# Substitutions in a minibinder against NsrR

The target is the HTH-type transcriptional repressor NsrR from Anaerohalosphaera lusitana: MTVSKTEMVILRELQVEIIRRNTDYALRAMIFLANEGRSVPARDIAELCGMPYQITAKLLQKLHKTGLVSSKMGPKGGFELSRGPEEIKVTEIVEVIQGPITVNKCTAGSEGCVRSGSCGLCRKLRELQRDVDGFLDGVSLLDFTIERAERAAK

The starting minibinder: GERERRYRRVRRALDAVFAALGDPEVLETFRYLFQHENPDAAFVYLFGVLDERGVDDEPLLVIEAPDLDLVERWLREQ

Backbone model:
Amino acid sequence: MTVSKTEMVILRELQVEIIRRNTDYALRAMIFLANEGRSVPARDIAELCGMPYQITAKLLQKLHKTGLVSSKMGPKGGFELSRGPEEIKVTEIVEVIQGPITVNKCTAGSEGCVRSGSCGLCRKLRELQRDVDGFLDGVSLLDFTIERAERAAK
Amino acid sequence: GERERRYRRVRRALDAVFAALGDPEVLETFRYLFQHENPDAAFVYLFGVLDERGVDDEPLLVIEAPDLDLVERWLREQ
Repeated sequence: MTVSKTEMVILRELQVEIIRRNTDYALRAMIFLANEGRSVPARDIAELCGMPYQITAKLLQKLHKTGLVSSKMGPKGGFELSRGPEEIKVTEIVEVIQGPITVNKCTAGSEGCVRSGSCGLCRKLRELQRDVDGFLDGVSLLDFTIERAERAAK
Repeated sequence: GERERRYRRVRRALDAVFAALGDPEVLETFRYLFQHENPDAAFVYLFGVLDERGVDDEPLLVIEAPDLDLVERWLREQ
């Protein structure tokens, strides 16, 4: 079976990523900090995670404002996790950067469904939303560390 | 040369952001953090102020880690 060049372009344009680029950057930074277990300067986080410096500084500001990272001042200062990685849910990071993950507009909390409450589509998508929420609620930053990956591979 | 082109780019970015803020106290706090704590703390502070006041932070994105000596130069000229 051969996929034409036009079909490949259309398929790529229809792809939807639930984790946006800056959220992916923030997750990289947080996983890196979890693996390091120490304070790391923003410029080193940017370099070692392969991210632009000012984007890294901007994301660390957001994470700091919400209490997910703490800063240590002075010339040897930097950023570190404010809590153990097992205490930080992935959804906390996602929500700080991009907001809650929603399957559809009708599953968005405050907006809800704009059609009648008896909509069959909304009912099914709310079931999917609950499954997504349930899965993500069980994922901590620890699940992405090298230590956890090595344990799982046994 | 290239270093002076980089400086003009950094200057334009910093001039734009601090002119949009129009707040000498923010500039002085940024200077203090940059010179007495570290550049990372200064930029994290500045991004926080820009976010709080709804000022566009896109001009800052041109500044890279190797440009930090040029930021120091700009501060001396303020």

Every structure and every change in binding described here is predicted by computation, not measured.

## Round 1: Ala41Phe

Q: How does predicted binding shift, if at all, with Ala41Phe in the binder's third helix?

A: It shifts sharply upward. Alanine only grazes the target's Met73, whereas phenylalanine lies against target Ser71, Lys72, Met73, Gly77, Gly78 and Phe79. Binder Asn38 also gains a hydrogen bond to the backbone of target Pro75. Glycines leave the backbone exposed, so this patch of strand and loop probably suits a broad, flat ring. This variant becomes the baseline.

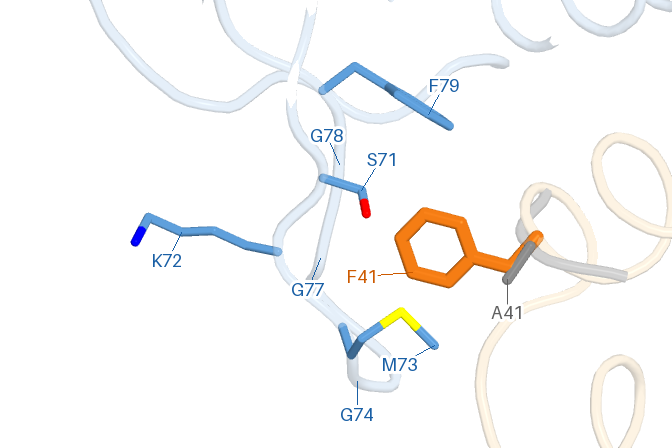
Ala41Phe, with the old side chain in gray, the new one in orange, and target residues including Ser71, Met73 and Phe79 in blue. In every panel, a dashed line is a polar contact in that particular model; only those that persist from model to model count as bonds in the text.

## Round 2: Leu60Tyr

Q: How would you categorise Leu60Tyr, in the binder's fourth helix: predicted to enhance affinity, reduce it or leave it alone?

A: It is predicted to reduce affinity greatly. Tyrosine rests against target Gln54, which leucine only brushes. Elsewhere, however, binder Glu37 loses its hydrogen bond to the backbone of target Gly74, and binder Asp40 loses its packing and backbone hydrogen bond with target Arg43. The larger ring may nudge the binder out of position. Leu60 stays.

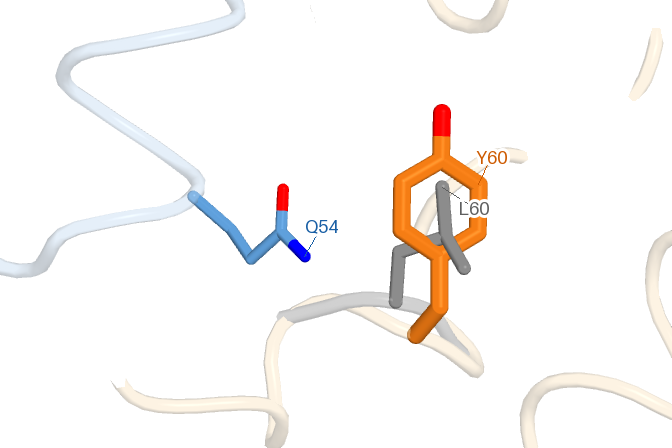
Leu60Tyr beside target Gln54.

## Round 3: Phe41Leu

Q: Is modelled binding worse or better with Phe41Leu?

A: Worse. Leucine still reaches target Met73 and Phe79, but gives up Ser71, Lys72, Gly77 and Gly78. Being hydrophobic seems to be only part of the job, since neither leucine nor alanine covers this surface as the ring does. The baseline keeps Phe41.

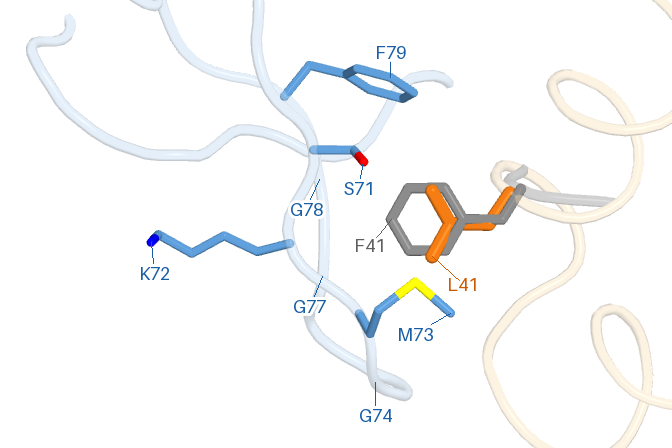
Phe41Leu with target Ser71 to Gly74 and Gly77 to Phe79.

## Round 4: Ile63Gln

Q: Is Ile63Gln, in the loop after the binder's fourth helix, a predicted improvement over the baseline?

A: No, it is a step backward. Isoleucine leans on target Gln54, while glutamine finds no lasting partner on the target despite its ability to form hydrogen bonds. Binder Pro66 picks up contact with target Tyr53, but binder Asp40 stops packing against target Arg43. The gain apparently fails to cover the losses, and Ile63 remains.

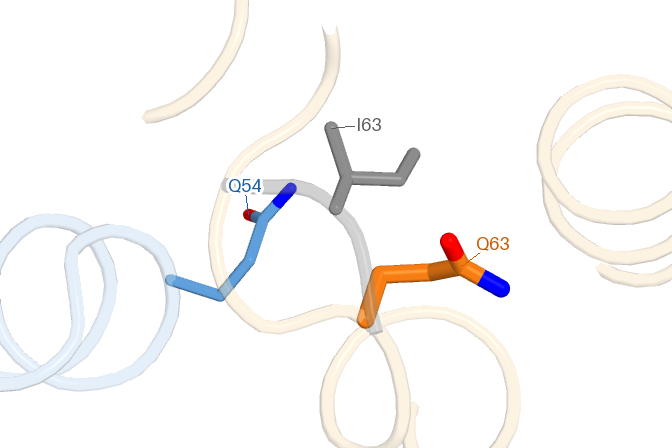
Ile63Gln near target Gln54.

## Round 5: Glu64Met

Q: Can you tell which way computed binding moves, if at all, with Glu64Met in the same loop?

A: It moves downward. Both side chains make only glancing contact with target Tyr53, so the contacts do not explain the result. A charged residue may simply suit this loop better than a hydrophobic one. Glu64 is retained.

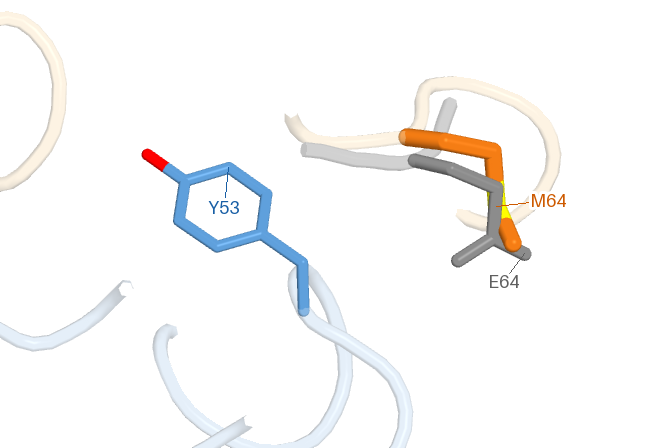
Glu64Met near target Tyr53.

## Round 6: Asp40Asn

Q: Would you expect Asp40Asn, in the binder's third helix, to be affinity-enhancing, affinity-reducing or affinity-neutral?

A: Strongly affinity-reducing, by prediction. In the baseline, Asp40 hydrogen-bonds to the backbone of target Ala42 and Arg43, forms a salt bridge with Arg43 and hydrogen-bonds to Tyr53, while nestling against these same residues. The asparagine variant cannot be placed reliably on the target, so its contacts are unknown. Asparagine is nearly the same size but neutral, which suggests that the charged carboxylate matters. Asp40 stays.

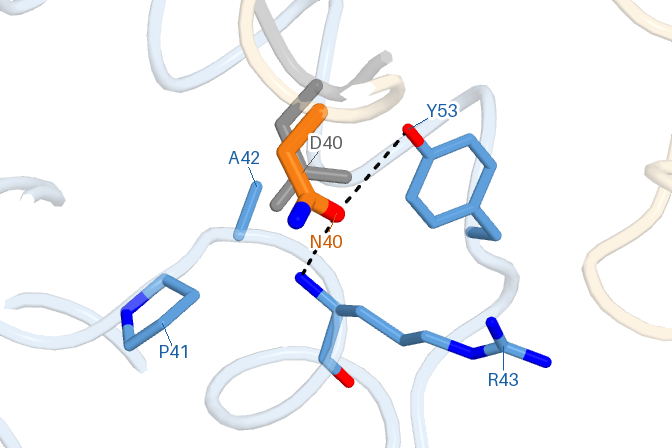
Asp40Asn with target Pro41, Ala42, Arg43 and Tyr53.

## Round 7: Leu60Val

Q: Does Leu60Val make predicted binding worse or better?

A: Much worse. Valine, like leucine, hardly meets target Gln54, so the interface offers no explanation. Valine is shorter and less favorable in a helix. With tyrosine also faring poorly, leucine's particular shape may support the binder's own structure. The baseline is unchanged.

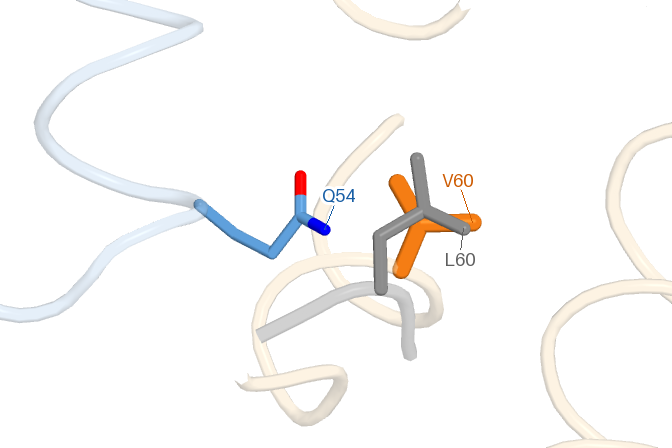
Leu60Val beside target Gln54.

## Round 8: Phe41Leu+Asp57Asn

Q: Does Phe41Leu+Asp57Asn improve on the baseline's modelled binding?

A: No, it is a long step backward. Leu41 again holds only target Met73 and Phe79. In the binder's fourth helix, Asn57 stays against target Lys58, but a hydrogen bond replaces the aspartate's salt bridge. Phe41Leu alone costs less against this same baseline, so losing the charge pair probably adds to the damage, although Asp57Asn is not tested by itself. Neither substitution is kept.

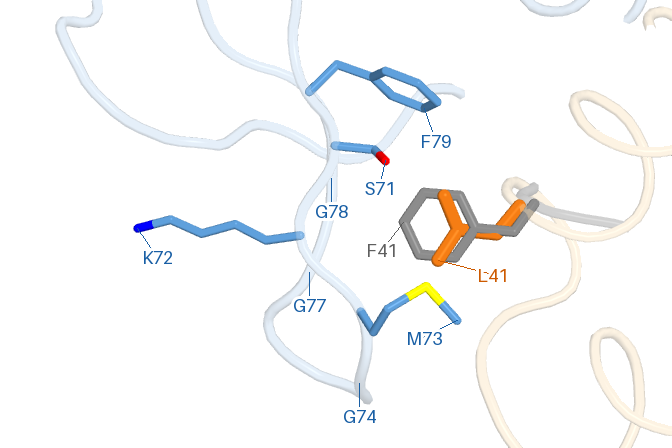
The Phe41Leu substitution with target residues including Met73, Gly77 and Phe79.

## Round 9: Ala65Pro

Q: What shift in binding, if any, is predicted for Ala65Pro in the binder's fifth helix?

A: An upward one. Proline sits against target Tyr53 as alanine does, and the backbone of binder Ile63 gains a hydrogen bond to target Gln54. Proline disrupts the middle of a helix but often fits at its start, as here, where its rigidity may steady the preceding loop. Ala65Pro joins Ala41Phe in the baseline.

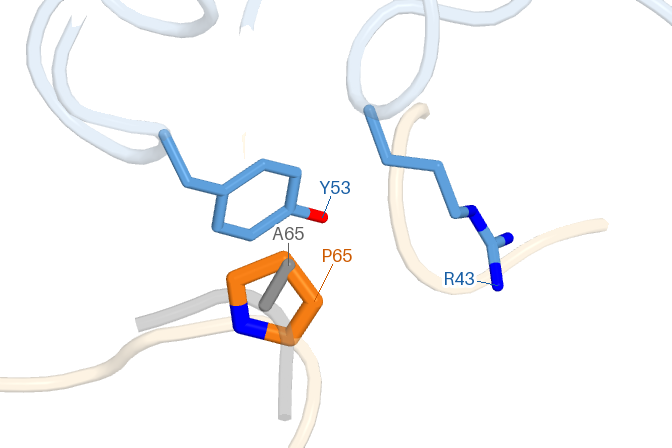
Ala65Pro with target Arg43 and Tyr53.

## Round 10: Leu60Ser

Q: Where does Leu60Ser belong in the predictions: affinity-enhancing, affinity-reducing or affinity-neutral?

A: Affinity-reducing, by a wide computed margin. Leucine has only a light touch on target Gln54, yet the serine variant yields no trustworthy bound arrangement. Aromatic, short branched and small polar replacements have now all done badly. That strengthens the inference that Leu60 helps hold the binder in shape, and it stays.

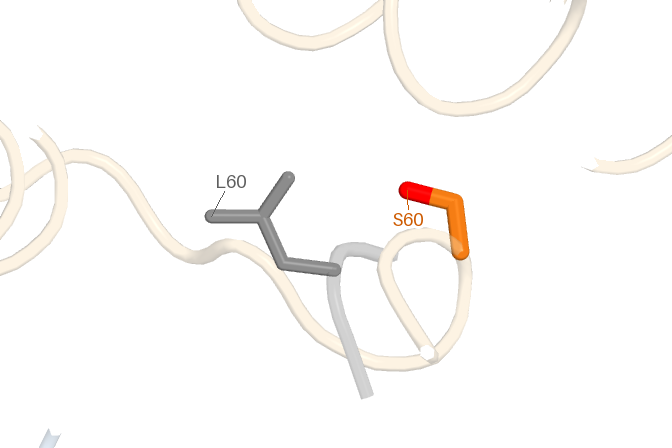
Leu60Ser laid onto the earlier design's pose, with no target residue near enough to be drawn.

## Round 11: Leu61Gln

Q: Is binding expected to be worse or better with Leu61Gln, also in the binder's fourth helix?

A: Far worse. Leucine presses against target Gln54 and Ile55, and glutamine merely skims them. Isoleucine's side chain offers an amide no hydrogen-bonding partner, so the likely cause is lost hydrophobic packing. The baseline keeps Leu61.

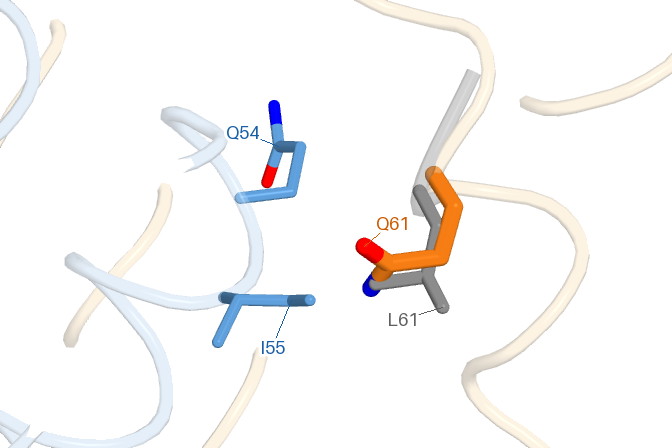
Leu61Gln with target Gln54 and Ile55.

## Round 12: Asn38Arg+Leu60Tyr

Q: Is Asn38Arg+Leu60Tyr an improvement over the baseline in predicted binding?

A: No, it falls far behind. In the baseline, Asn38 sits in the loop before the binder's third helix and hydrogen-bonds to target Arg43 and to the backbone of Gly74 and Pro75. The variant has no dependable placement to compare with this. A new arginine near target Arg43 could be repelled, but Leu60Tyr is already very costly alone in round 2, so the effect of Asn38Arg cannot be separated. Both are dropped.

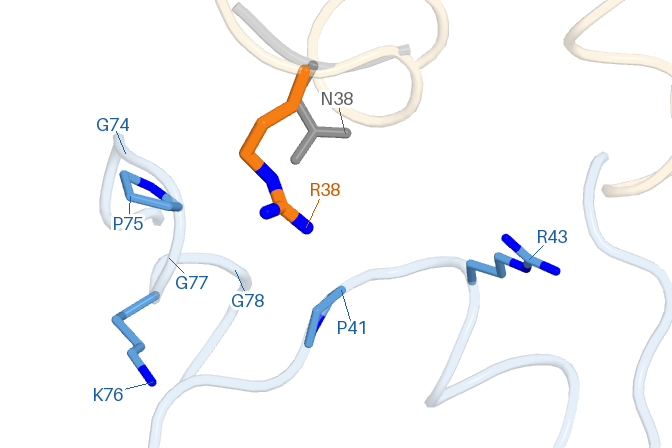
The Asn38Arg substitution with target residues including Arg43, Gly74 and Pro75.

## Round 13: Asp40Gln

Q: How, if at all, does Asp40Gln shift modelled binding?

A: It shifts steeply downward. Glutamine keeps the hydrogen bonds to the backbone of target Ala42 and Arg43, and even reaches that of Gly77. It loses the Arg43 salt bridge, the Tyr53 hydrogen bond and the packing against those residues. Binder Phe41 also slips off target Ser71, and binder Ile63 loses its backbone hydrogen bond to target Gln54. As with asparagine, a neutral amide seems unable to stand in for the charge. Asp40 remains.

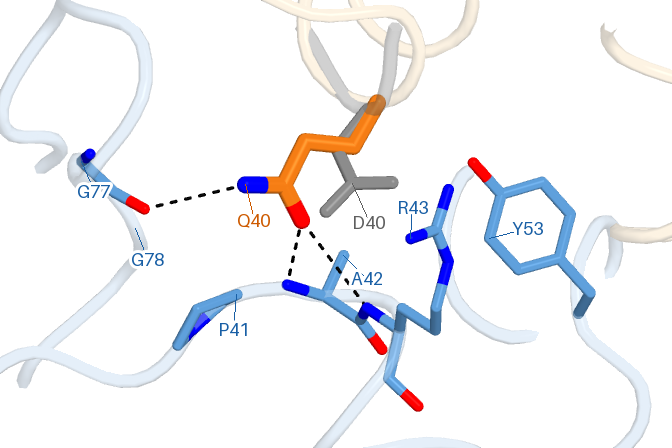
Asp40Gln with target residues including Ala42, Arg43, Tyr53 and Gly77.

## Round 14: Ala16Glu+Phe47His

Q: How would you categorise the computed effect of Ala16Glu+Phe47His on affinity: enhancing, reducing or neutral?

A: Enhancing. In the binder's third helix, histidine preserves phenylalanine's packing against target Gln54, Ala57 and Lys58, gives up Gln61, and adds hydrogen bonds to the side chain and backbone of Gln54. Binder Asp51 gains a salt bridge with target Lys62, and binder Leu60 now settles against Gln54.

Position 16, in the binder's first helix, has no consistent contact with the target before or after. Histidine's polar ring is therefore the more visible explanation, but the glutamate could act through overall charge or the binder's fold, and neither substitution is tested alone. Both enter the baseline.

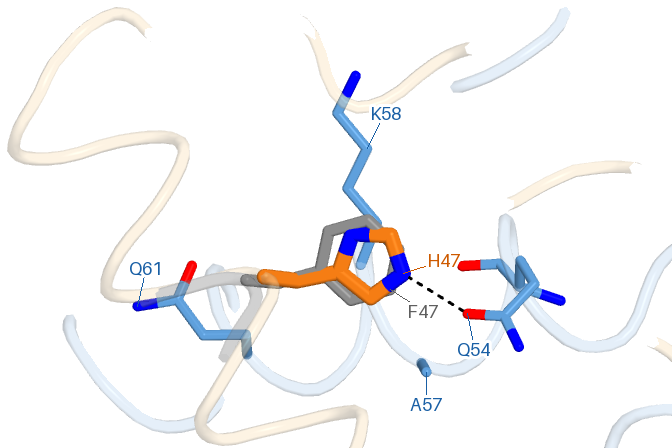
The Phe47His substitution with target Gln54, Ala57, Lys58 and Gln61.

## Round 15: Gly48Glu

Q: Is predicted binding worse or better with Gly48Glu in the binder's third helix?

A: Neither; it is about the same. Glutamate lies against target Gln61, which glycine scarcely reaches, but gains no hydrogen bond or salt bridge. The added contact may be too peripheral to matter. The baseline keeps Gly48.

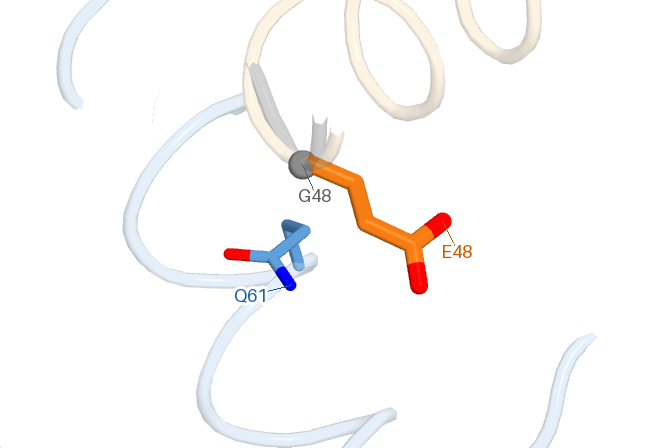
Gly48Glu beside target Gln61.

## Round 16: His47Arg

Q: Is His47Arg expected to improve on the baseline's binding?

A: No, it is a large step backward. Arginine retains histidine's hydrogen bonds to target Gln54 and its packing partners, but brings a positive charge close to target Lys58. Binder Asp57 stops packing against that lysine, binder Leu60 eases off Gln54, and binder Glu37 loses its hydrogen bond to the backbone of target Gly74. Binder Pro65 does gain contact with target Arg43. Repulsion and extra length plausibly unsettle the interface, and His47 stays.

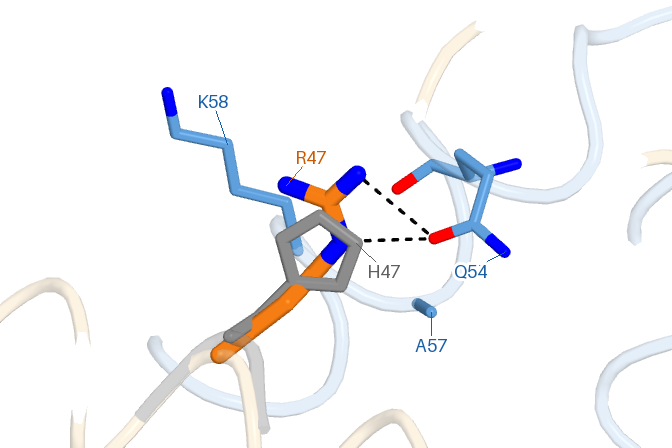
His47Arg with target Gln54, Ala57 and Lys58.

## What this target wants from a binder

The best design carries Ala16Glu+Ala41Phe+Phe47His+Ala65Pro. It is predicted to bind far better than the starting design, and its interface is modelled with confidence.

Its sequence: GERERRYRRVRRALDEVFAALGDPEVLETFRYLFQHENPDFAFVYLHGVLDERGVDDEPLLVIEPPDLDLVERWLREQ

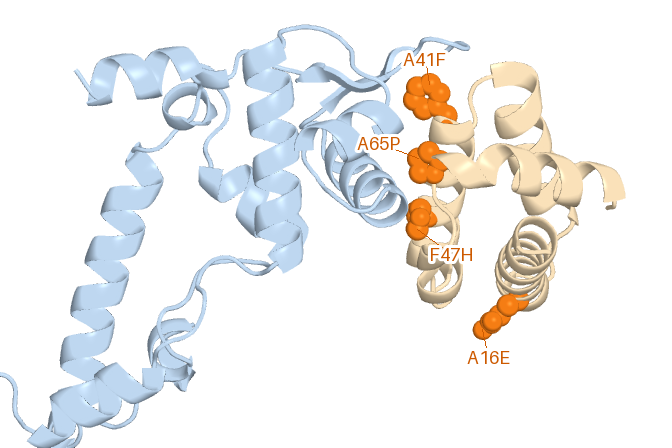
The whole final complex, with the target in pale blue, the binder in pale orange and the side chains that differ from the start as orange spheres.

The predictions favor neighboring anchors on the binder's third helix. Position 40 calls for aspartate, whose carboxylate meets target Arg43, Tyr53 and the nearby backbone. Position 41 does best with phenylalanine, spread over the target surface around Met73 and Phe79. Just before these, binder Glu37 and Asn38 hydrogen-bond to the backbone of the target's loop.

Along the target helix bearing Gln54 and Lys58, the predictions favor a mix of polar and hydrophobic partners. Binder His47, adopted together with Glu16, both packs and hydrogen-bonds there. Binder Asp57 and Asp51 pair with target Lys58 and Lys62 respectively, and binder Leu61 covers target Ile55. The binder also does best with Leu60, Ile63 and Glu64 retained and with proline at 65, perhaps because they keep this stretch in shape.

The predictions argue against neutral amides at binder position 40 and probably 57, smaller side chains at 41, arginine at 47, glutamine at 61 or 63, and methionine at 64. They also warn against treating light contact as permission to substitute: Leu60 meets little of the target, yet every replacement tried sharply lowers predicted binding.